Biochemist: A lone arginine stands out among the acidic residues of this site on the killer suppression protein HigA, from Burkholderiales. Facing it is a 70-residue helical minibinder.

The target sequence is: MGLEVAFRSKELRSTCESPAKAKRELGEGAAAALRRYLADLEAAETVAELVEMGLDFENCGSKVGLIRFGLSEGRHLYCEVNHQHVPMSGEAVDWSKVSRLKVIHIGGDL

The starting binder is: SNGEREEVRQEAIAAVNAILKVLRKLLRKLRQMHDESTSPEEKARLERQIEETLEKAVFYRKIRRALNAQ

Predicted structure:
Amino acid sequence: MGLEVAFRSKELRSTCESPAKAKRELGEGAAAALRRYLADLEAAETVAELVEMGLDFENCGSKVGLIRFGLSEGRHLYCEVNHQHVPMSGEAVDWSKVSRLKVIHIGGDL
Amino acid sequence: SNGEREEVRQEAIAAVNAILKVLRKLLRKLRQMHDESTSPEEKARLERQIEETLEKAVFYRKIRRALNAQ
Repeated sequence: MGLEVAFRSKELRSTCESPAKAKRELGEGAAAALRRYLADLEAAETVAELVEMGLDFENCGSKVGLIRFGLSEGRHLYCEVNHQHVPMSGEAVDWSKVSRLKVIHIGGDL
Repeated sequence: SNGEREEVRQEAIAAVNAILKVLRKLLRKLRQMHDESTSPEEKARLERQIEETLEKAVFYRKIRRALNAQ
């Protein structure tokens, strides 16, 4: 099984699954970046593999397991770990065991 | 025999895993080169290479998924 991506809402799923809707809502540059991130997620088994693929993400300090990917012009794709218990190595998330993410927001800073 | 068929399947999975590892390292290198480049023409070429490499990675991941489902 590969990295599984869930969505907080129907609206977020629709934006991710419809290139036309993404372009209308986010603009061409951010929509293209979103499409590429989604392809990266499809290509990986775990979040650790995304790092191996050279993808950068930021840990959001407000919640353990909340991360974001830059789209353009201050907008981000926000995802959180979607496991019953967040896999940990000490006080840090163990990204090699994270195989499920949930998209919770696409847009400006939370 | 079932034992021989399972050995071939496991060998195929190992080969696909090796290919995926190479593709992941290539993606990392291409992204590093893209980040370091100041040439718009070189950046555009690297973006095409990254897209092509991602397509290959998705393809081999689908093969691995099919092999694991057998």

Structural biologist: All the structures and effects we discuss come from computation, with none measured by experiment.

Biochemist: What happens when the binder's Arg31 goes to Thr and Val58 to Lys?

Structural biologist: That variant is predicted to bind far worse, with no reliable placement on the target. Arg31, on helix 1, normally forms a salt bridge with target Asp40 and hydrogen-bonds to the Met53 backbone, while Val58, on helix 2, rests on target Glu42 and Ala43. Threonine probably lacks the reach, but either mutation could be responsible.

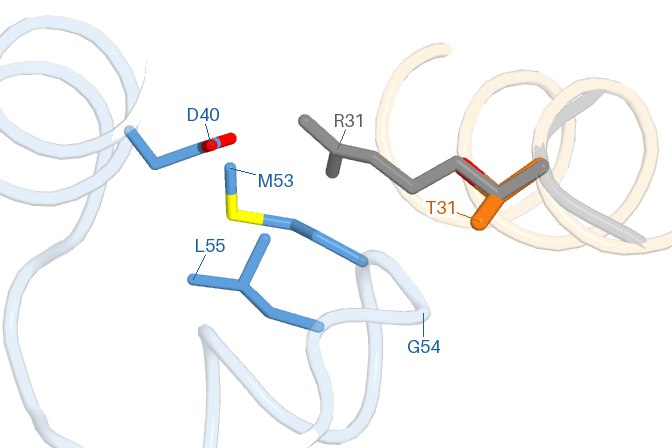
Arg31 to Thr, overlaid on the earlier pose, with the old side chain gray, the new one orange, and target Asp40, Met53, Gly54 and Leu55 blue. The close-ups each come from a single predicted structure, whose polar contacts are dashed; the discussion ignores those that don't recur across predictions.

Biochemist: How about Arg28 to Lys with Lys62 to Arg?

Structural biologist: The pair is predicted to be helpful, making this the current lead. On helix 1, Lys28 lies along target Glu52 to Gly54, and a backbone hydrogen bond to target Met53 replaces one to Val51. On helix 2, Arg62 forms a salt bridge with target Glu42, which lysine only grazed. Either change may contribute.

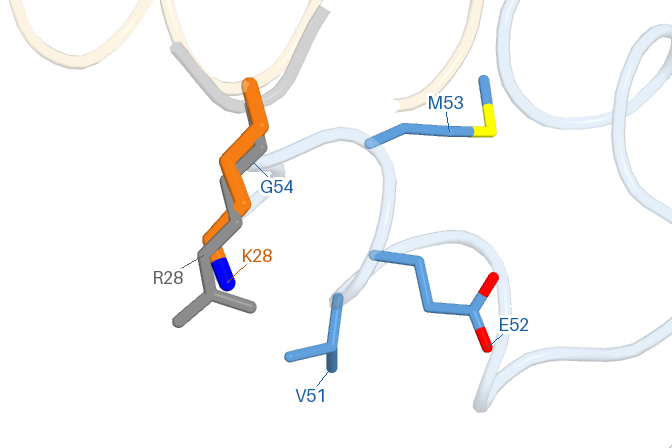
Arg28 to Lys, beside target Val51, Glu52, Met53 and Gly54.

Biochemist: And Glu47 to Asp?

Structural biologist: Predicted binding is far better, so it is carried forward. The glutamate on helix 2 has no lasting target contact, whereas aspartate engages target Arg36 through a salt bridge and a backbone hydrogen bond. Binder Ile50 also settles against that arginine. The shorter acid seems to position its charge better.

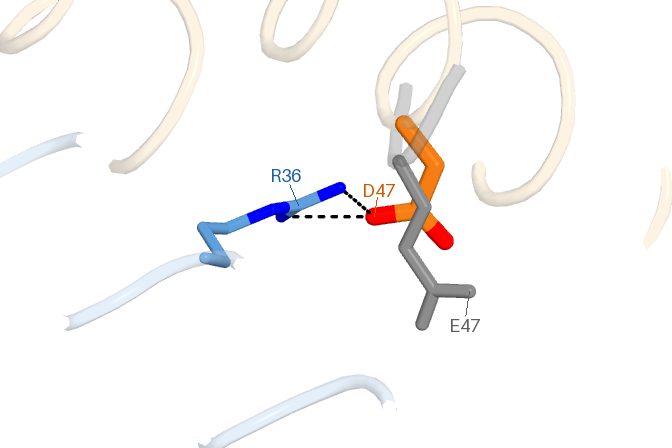
Glu47 to Asp, with target Arg36.

Biochemist: What does Val8 to Glu do?

Structural biologist: It is predicted to be harmless, but brings no gain and is not kept. Neither side chain makes steady contact with the target from this early part of helix 1.

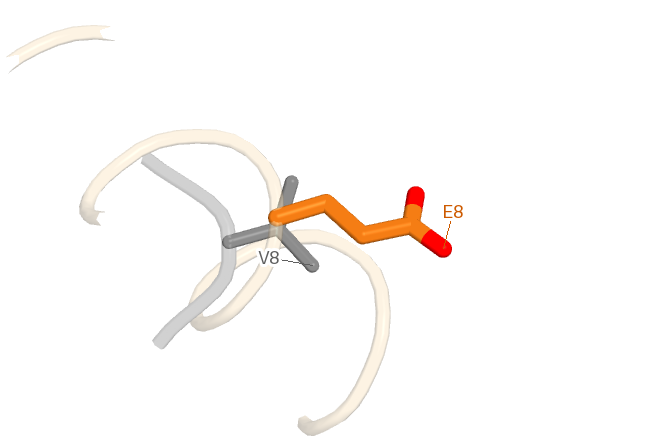
Val8 to Glu, with no target residue near enough to draw.

Biochemist: Leu54 to Lys together with Arg61 to His?

Structural biologist: Those are predicted to be very harmful, leaving the binding mode uncertain. In the current lead, Leu54 sits against target Ala39 and Asp40, and Arg61, further along helix 2, pairs with target Glu45 and Glu49. Losing either the nonpolar packing or the salt bridges could explain it.

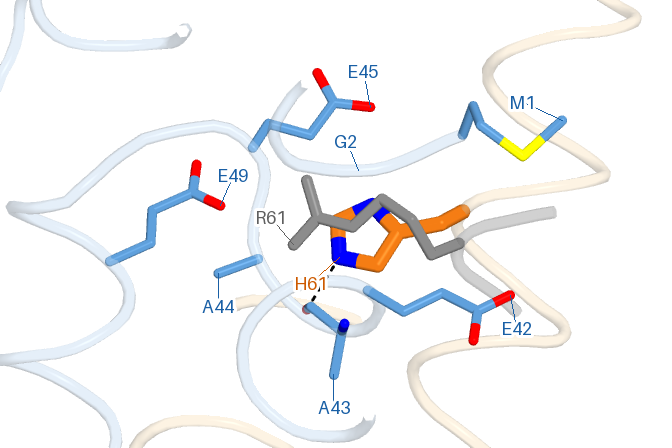
Arg61 to His, near target Ala43, Ala44, Glu45 and Glu49.

Biochemist: What about Ala57 to Pro?

Structural biologist: It is predicted to bind better and becomes the current lead. Proline nestles against target Ala43, which alanine hardly reaches, although binder Val58 and Arg61 lose their packing there and Arg62 loses its salt bridge. Proline usually strains a helix, so the local fit may outweigh that cost in helix 2.

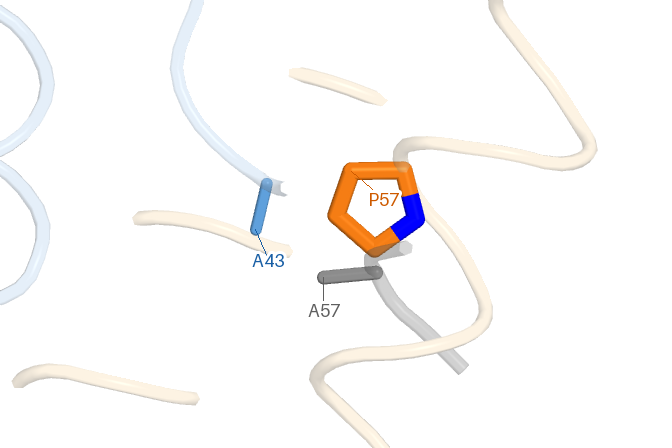
Ala57 to Pro, beside target Ala43.

Biochemist: And Leu27 to Met with Arg31 to Asn?

Structural biologist: Modelled binding is far worse, and no convincing complex emerges. Leu27, on helix 1, normally touches target Met53. Asparagine is neutral and cannot reproduce Arg31's salt bridge to target Asp40, a plausible cause, though the mutations are not separated.

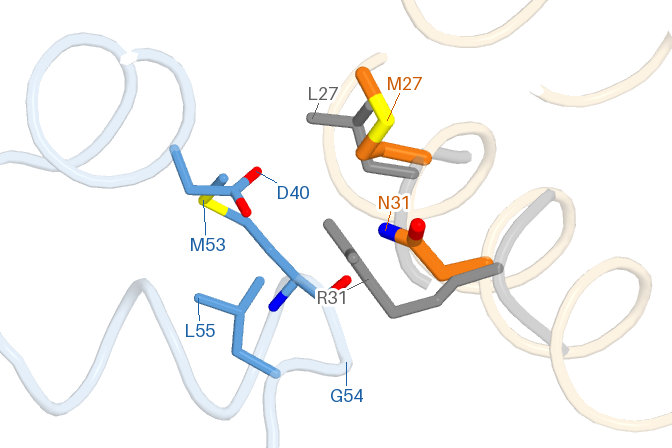
Arg31 to Asn and Leu27 to Met, overlaid on the earlier pose, with target Asp40, Met53, Gly54 and Leu55.

Biochemist: How does Lys28 to Arg fare with Arg61 to Pro?

Structural biologist: That combination is predicted to be very harmful, with no dependable docking. Arginine at 28 is accommodated in the starting binder, so suspicion falls on the proline. It removes the side chain that reaches target Glu42, Ala43 and Glu45, and may distort a helix already containing Pro57.

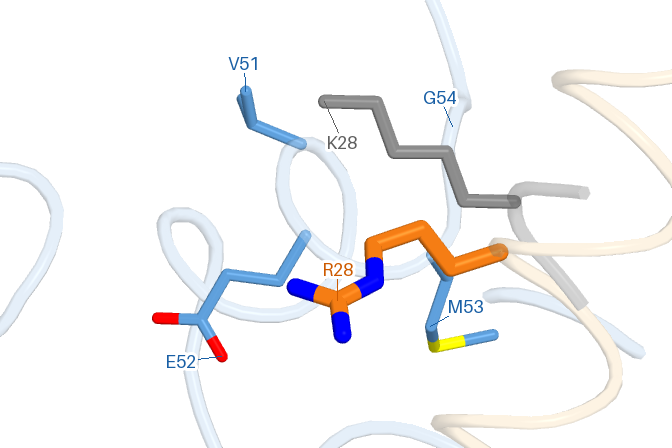
Lys28 to Arg, with target Val51, Glu52, Met53 and Gly54.

Biochemist: Arg64 to Gly?

Structural biologist: It is predicted to bind worse. The salt bridge from this end of helix 2 to target Glu45 disappears. Binder Arg61 picks up bridges to target Glu45 and Glu49, apparently without compensating fully, and glycine may also loosen the helix.

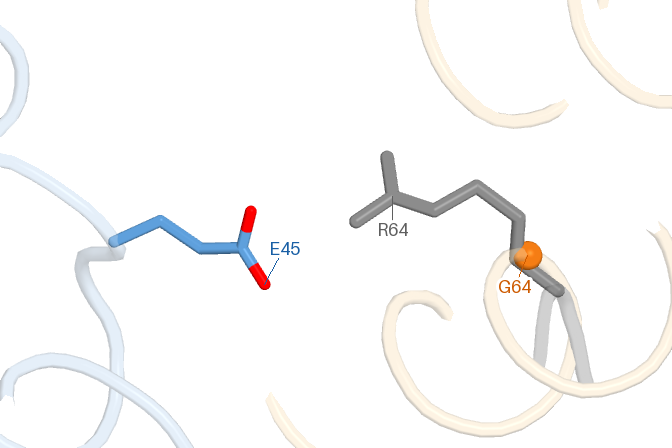
Arg64 to Gly, beside target Glu45.

Biochemist: What about Glu51 to Asp with Arg61 to Gln?

Structural biologist: Together they are predicted to be helpful, and both join the current lead. Asp51, on helix 2, forms a salt bridge with target Arg36, which glutamate only brushed. Gln61 trades arginine's hydrogen bonds to the target backbone for one to Glu45 and rests on Ala43. Binder Arg62 also regains its bridge to target Glu42. The credit cannot be divided between the mutations.

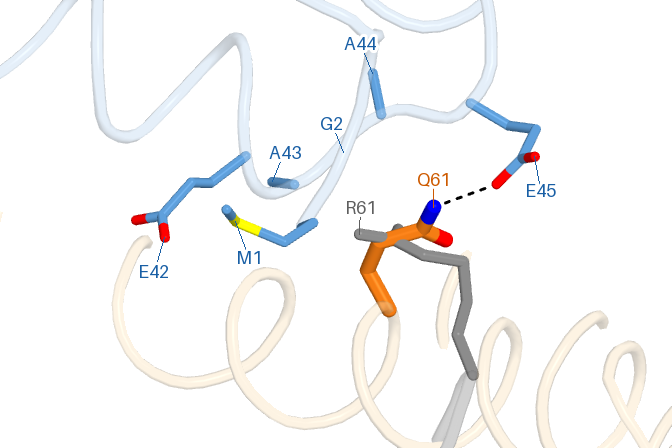
Arg61 to Gln, near target Glu42, Ala43, Ala44 and Glu45.

Biochemist: And Leu54 to Ile with Pro57 to Met?

Structural biologist: Predicted binding is about the same, so neither is kept. Ile54 touches target Arg36 as well as Ala39 and Asp40, while position 57 shifts from target Ala43 to Met53. This looks like an even exchange of packing.

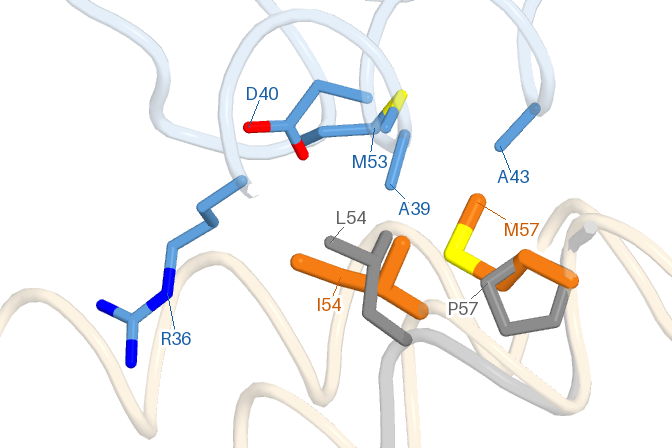
Leu54 to Ile and Pro57 to Met, with target Arg36, Ala39, Asp40, Ala43 and Met53.

Biochemist: What follows from Arg24 to Pro with Asp47 to Glu?

Structural biologist: The variant is predicted to bind far worse. On helix 1, proline still touches target Glu52 and Met53 but loses arginine's salt bridges to Glu49 and Glu52. Binder Glu47 scarcely meets target Arg36, undoing the earlier gain. Both losses probably matter.

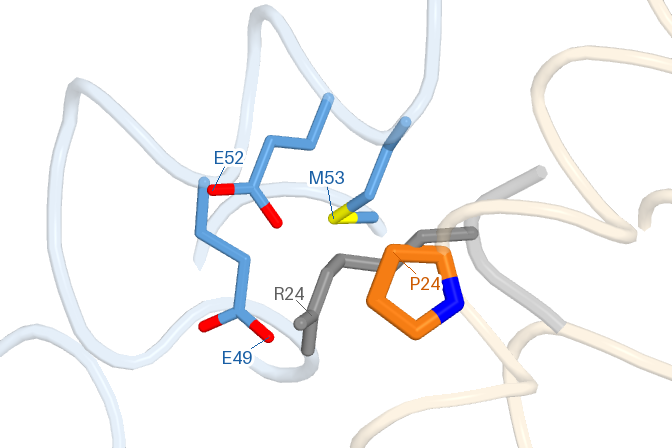
Arg24 to Pro, facing target Glu49, Glu52 and Met53.

Biochemist: And Leu54 to Ile alone?

Structural biologist: That is predicted to be harmful. Isoleucine gains target Arg36 but leaves Asp40, and binder Leu27 and Pro57 lose their packing. Its branch near the backbone may shift the fit, a cost that Met57 apparently offsets in the paired variant.

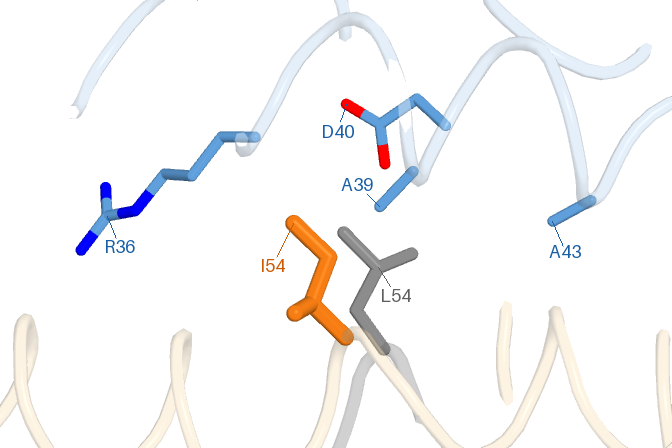
Leu54 to Ile, with target Arg36, Ala39, Asp40 and Ala43.

Biochemist: How about Arg31 to Lys with Gln61 to Met?

Structural biologist: They are predicted to be very harmful, and the binder cannot be placed with confidence. Lysine keeps the charge but may be unable to hold both target Asp40 and the Met53 backbone as arginine's broad tip does. Methionine cannot replace glutamine's hydrogen bond to target Glu45, so either could be at fault.

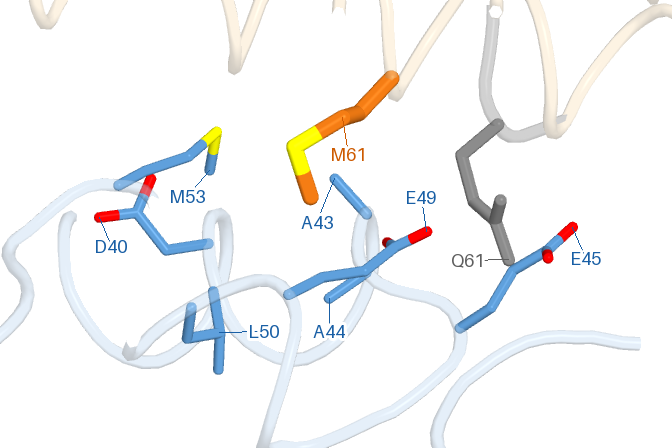
Gln61 to Met, near target Ala43, Glu45, Glu49 and Met53.

Biochemist: Leu27 to Tyr with Ile50 to Tyr?

Structural biologist: Expected binding is far worse, with no trustworthy arrangement of the complex. In the current lead, these residues lie against target Met53 and Arg36, respectively. One or both aromatic rings may be too bulky for the space.

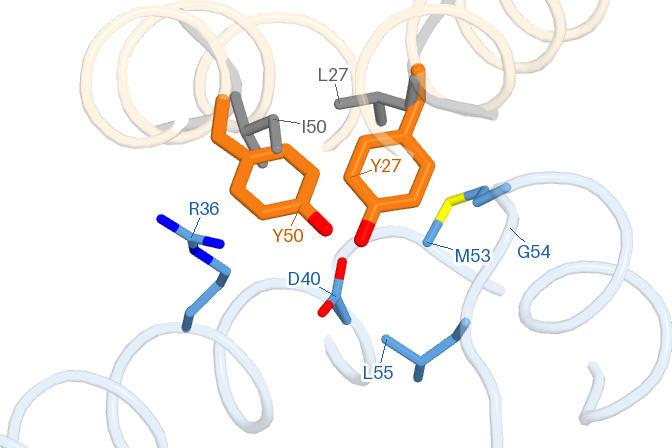
Leu27 to Tyr and Ile50 to Tyr, overlaid on the earlier pose, near target Arg36, Asp40 and Met53.

Biochemist: What does Asp51 to Ala do?

Structural biologist: It is predicted to be very harmful. Alanine loses the salt bridge to target Arg36, and binder Asp47 loses its backbone hydrogen bond to the same residue. This single mutation isolates the value of Asp51 and suggests that the aspartates hold the arginine jointly.

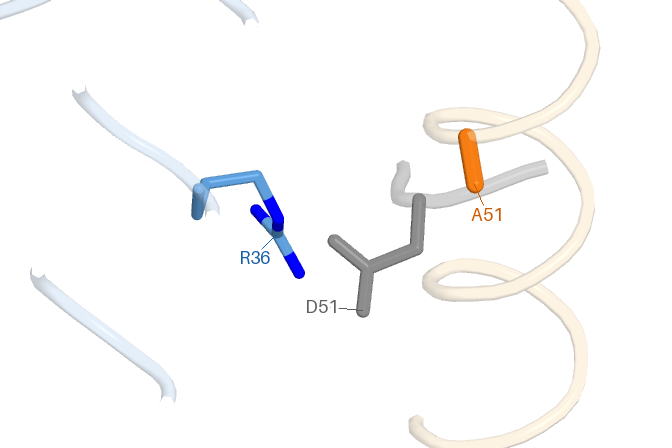
Asp51 to Ala, beside target Arg36.

Biochemist: And Pro57 to Ile with Arg65 to Lys?

Structural biologist: That variant is predicted to bind far worse. Arg65, near the end of helix 2, lies against target Met1 and hydrogen-bonds to the Gly2 backbone, whereas lysine merely skims Met1. Ile57 still meets target Ala43, but binder Leu54 loses target Ala39, and Gln61 loses its hydrogen bond to target Glu45. Either mutation might lie behind the decline.

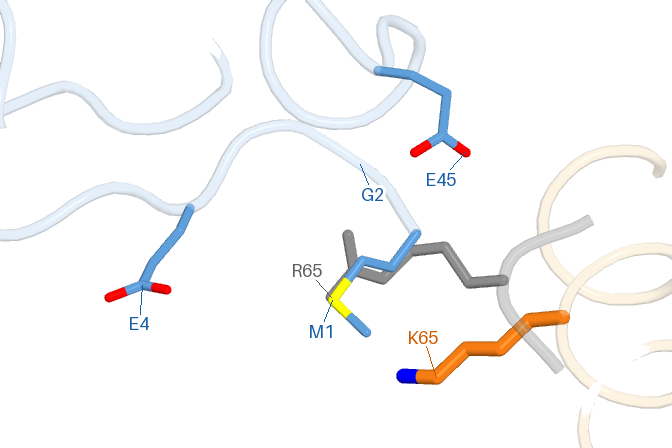
Arg65 to Lys, with target Met1, Gly2, Glu4 and Glu45.

Biochemist: Which design comes out best overall?

Structural biologist: The one combining Arg28 to Lys, Glu47 to Asp, Glu51 to Asp, Ala57 to Pro, Arg61 to Gln and Lys62 to Arg. It is predicted to bind far better than the start, with a confidently modelled interface.

Its sequence is: SNGEREEVRQEAIAAVNAILKVLRKLLKKLRQMHDESTSPEEKARLDRQIDETLEKPVFYQRIRRALNAQ

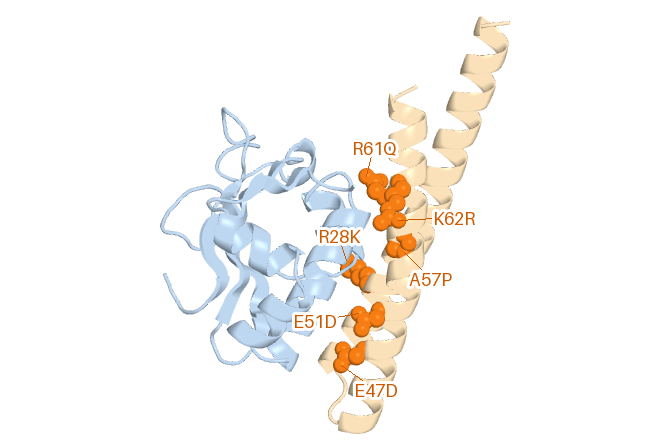
The whole final complex, with the target pale blue, the binder pale orange and side chains that differ from the start as orange spheres.

Biochemist: So what does this target want from a binder?

Structural biologist: The predictions favor short acids at binder positions 47 and 51 around target Arg36, the lesson best supported by single mutations. They also favor arginines facing the target's acids: binder Arg24 for Glu49 and Glu52, Arg31 for Asp40, Arg62 for Glu42, and Arg64 for Glu45 or Glu49. Binder Lys28, Gln61 and Arg65 add hydrogen bonds. Between these polar contacts, the preferred design has modest nonpolar side chains: Leu27, Ile50, Leu54, Pro57 and Val58.

The predictions argue against removing the charge at 51 or 64, lengthening the acid at 47, or introducing isoleucine alone at 54. Replacing Arg31, putting tyrosines at 27 and 50, and placing proline at 24 or 61 also look unfavorable, though those warnings rest on paired mutations. Even when a swap preserves charge, the modelled interface is sensitive to the side chain's length and shape.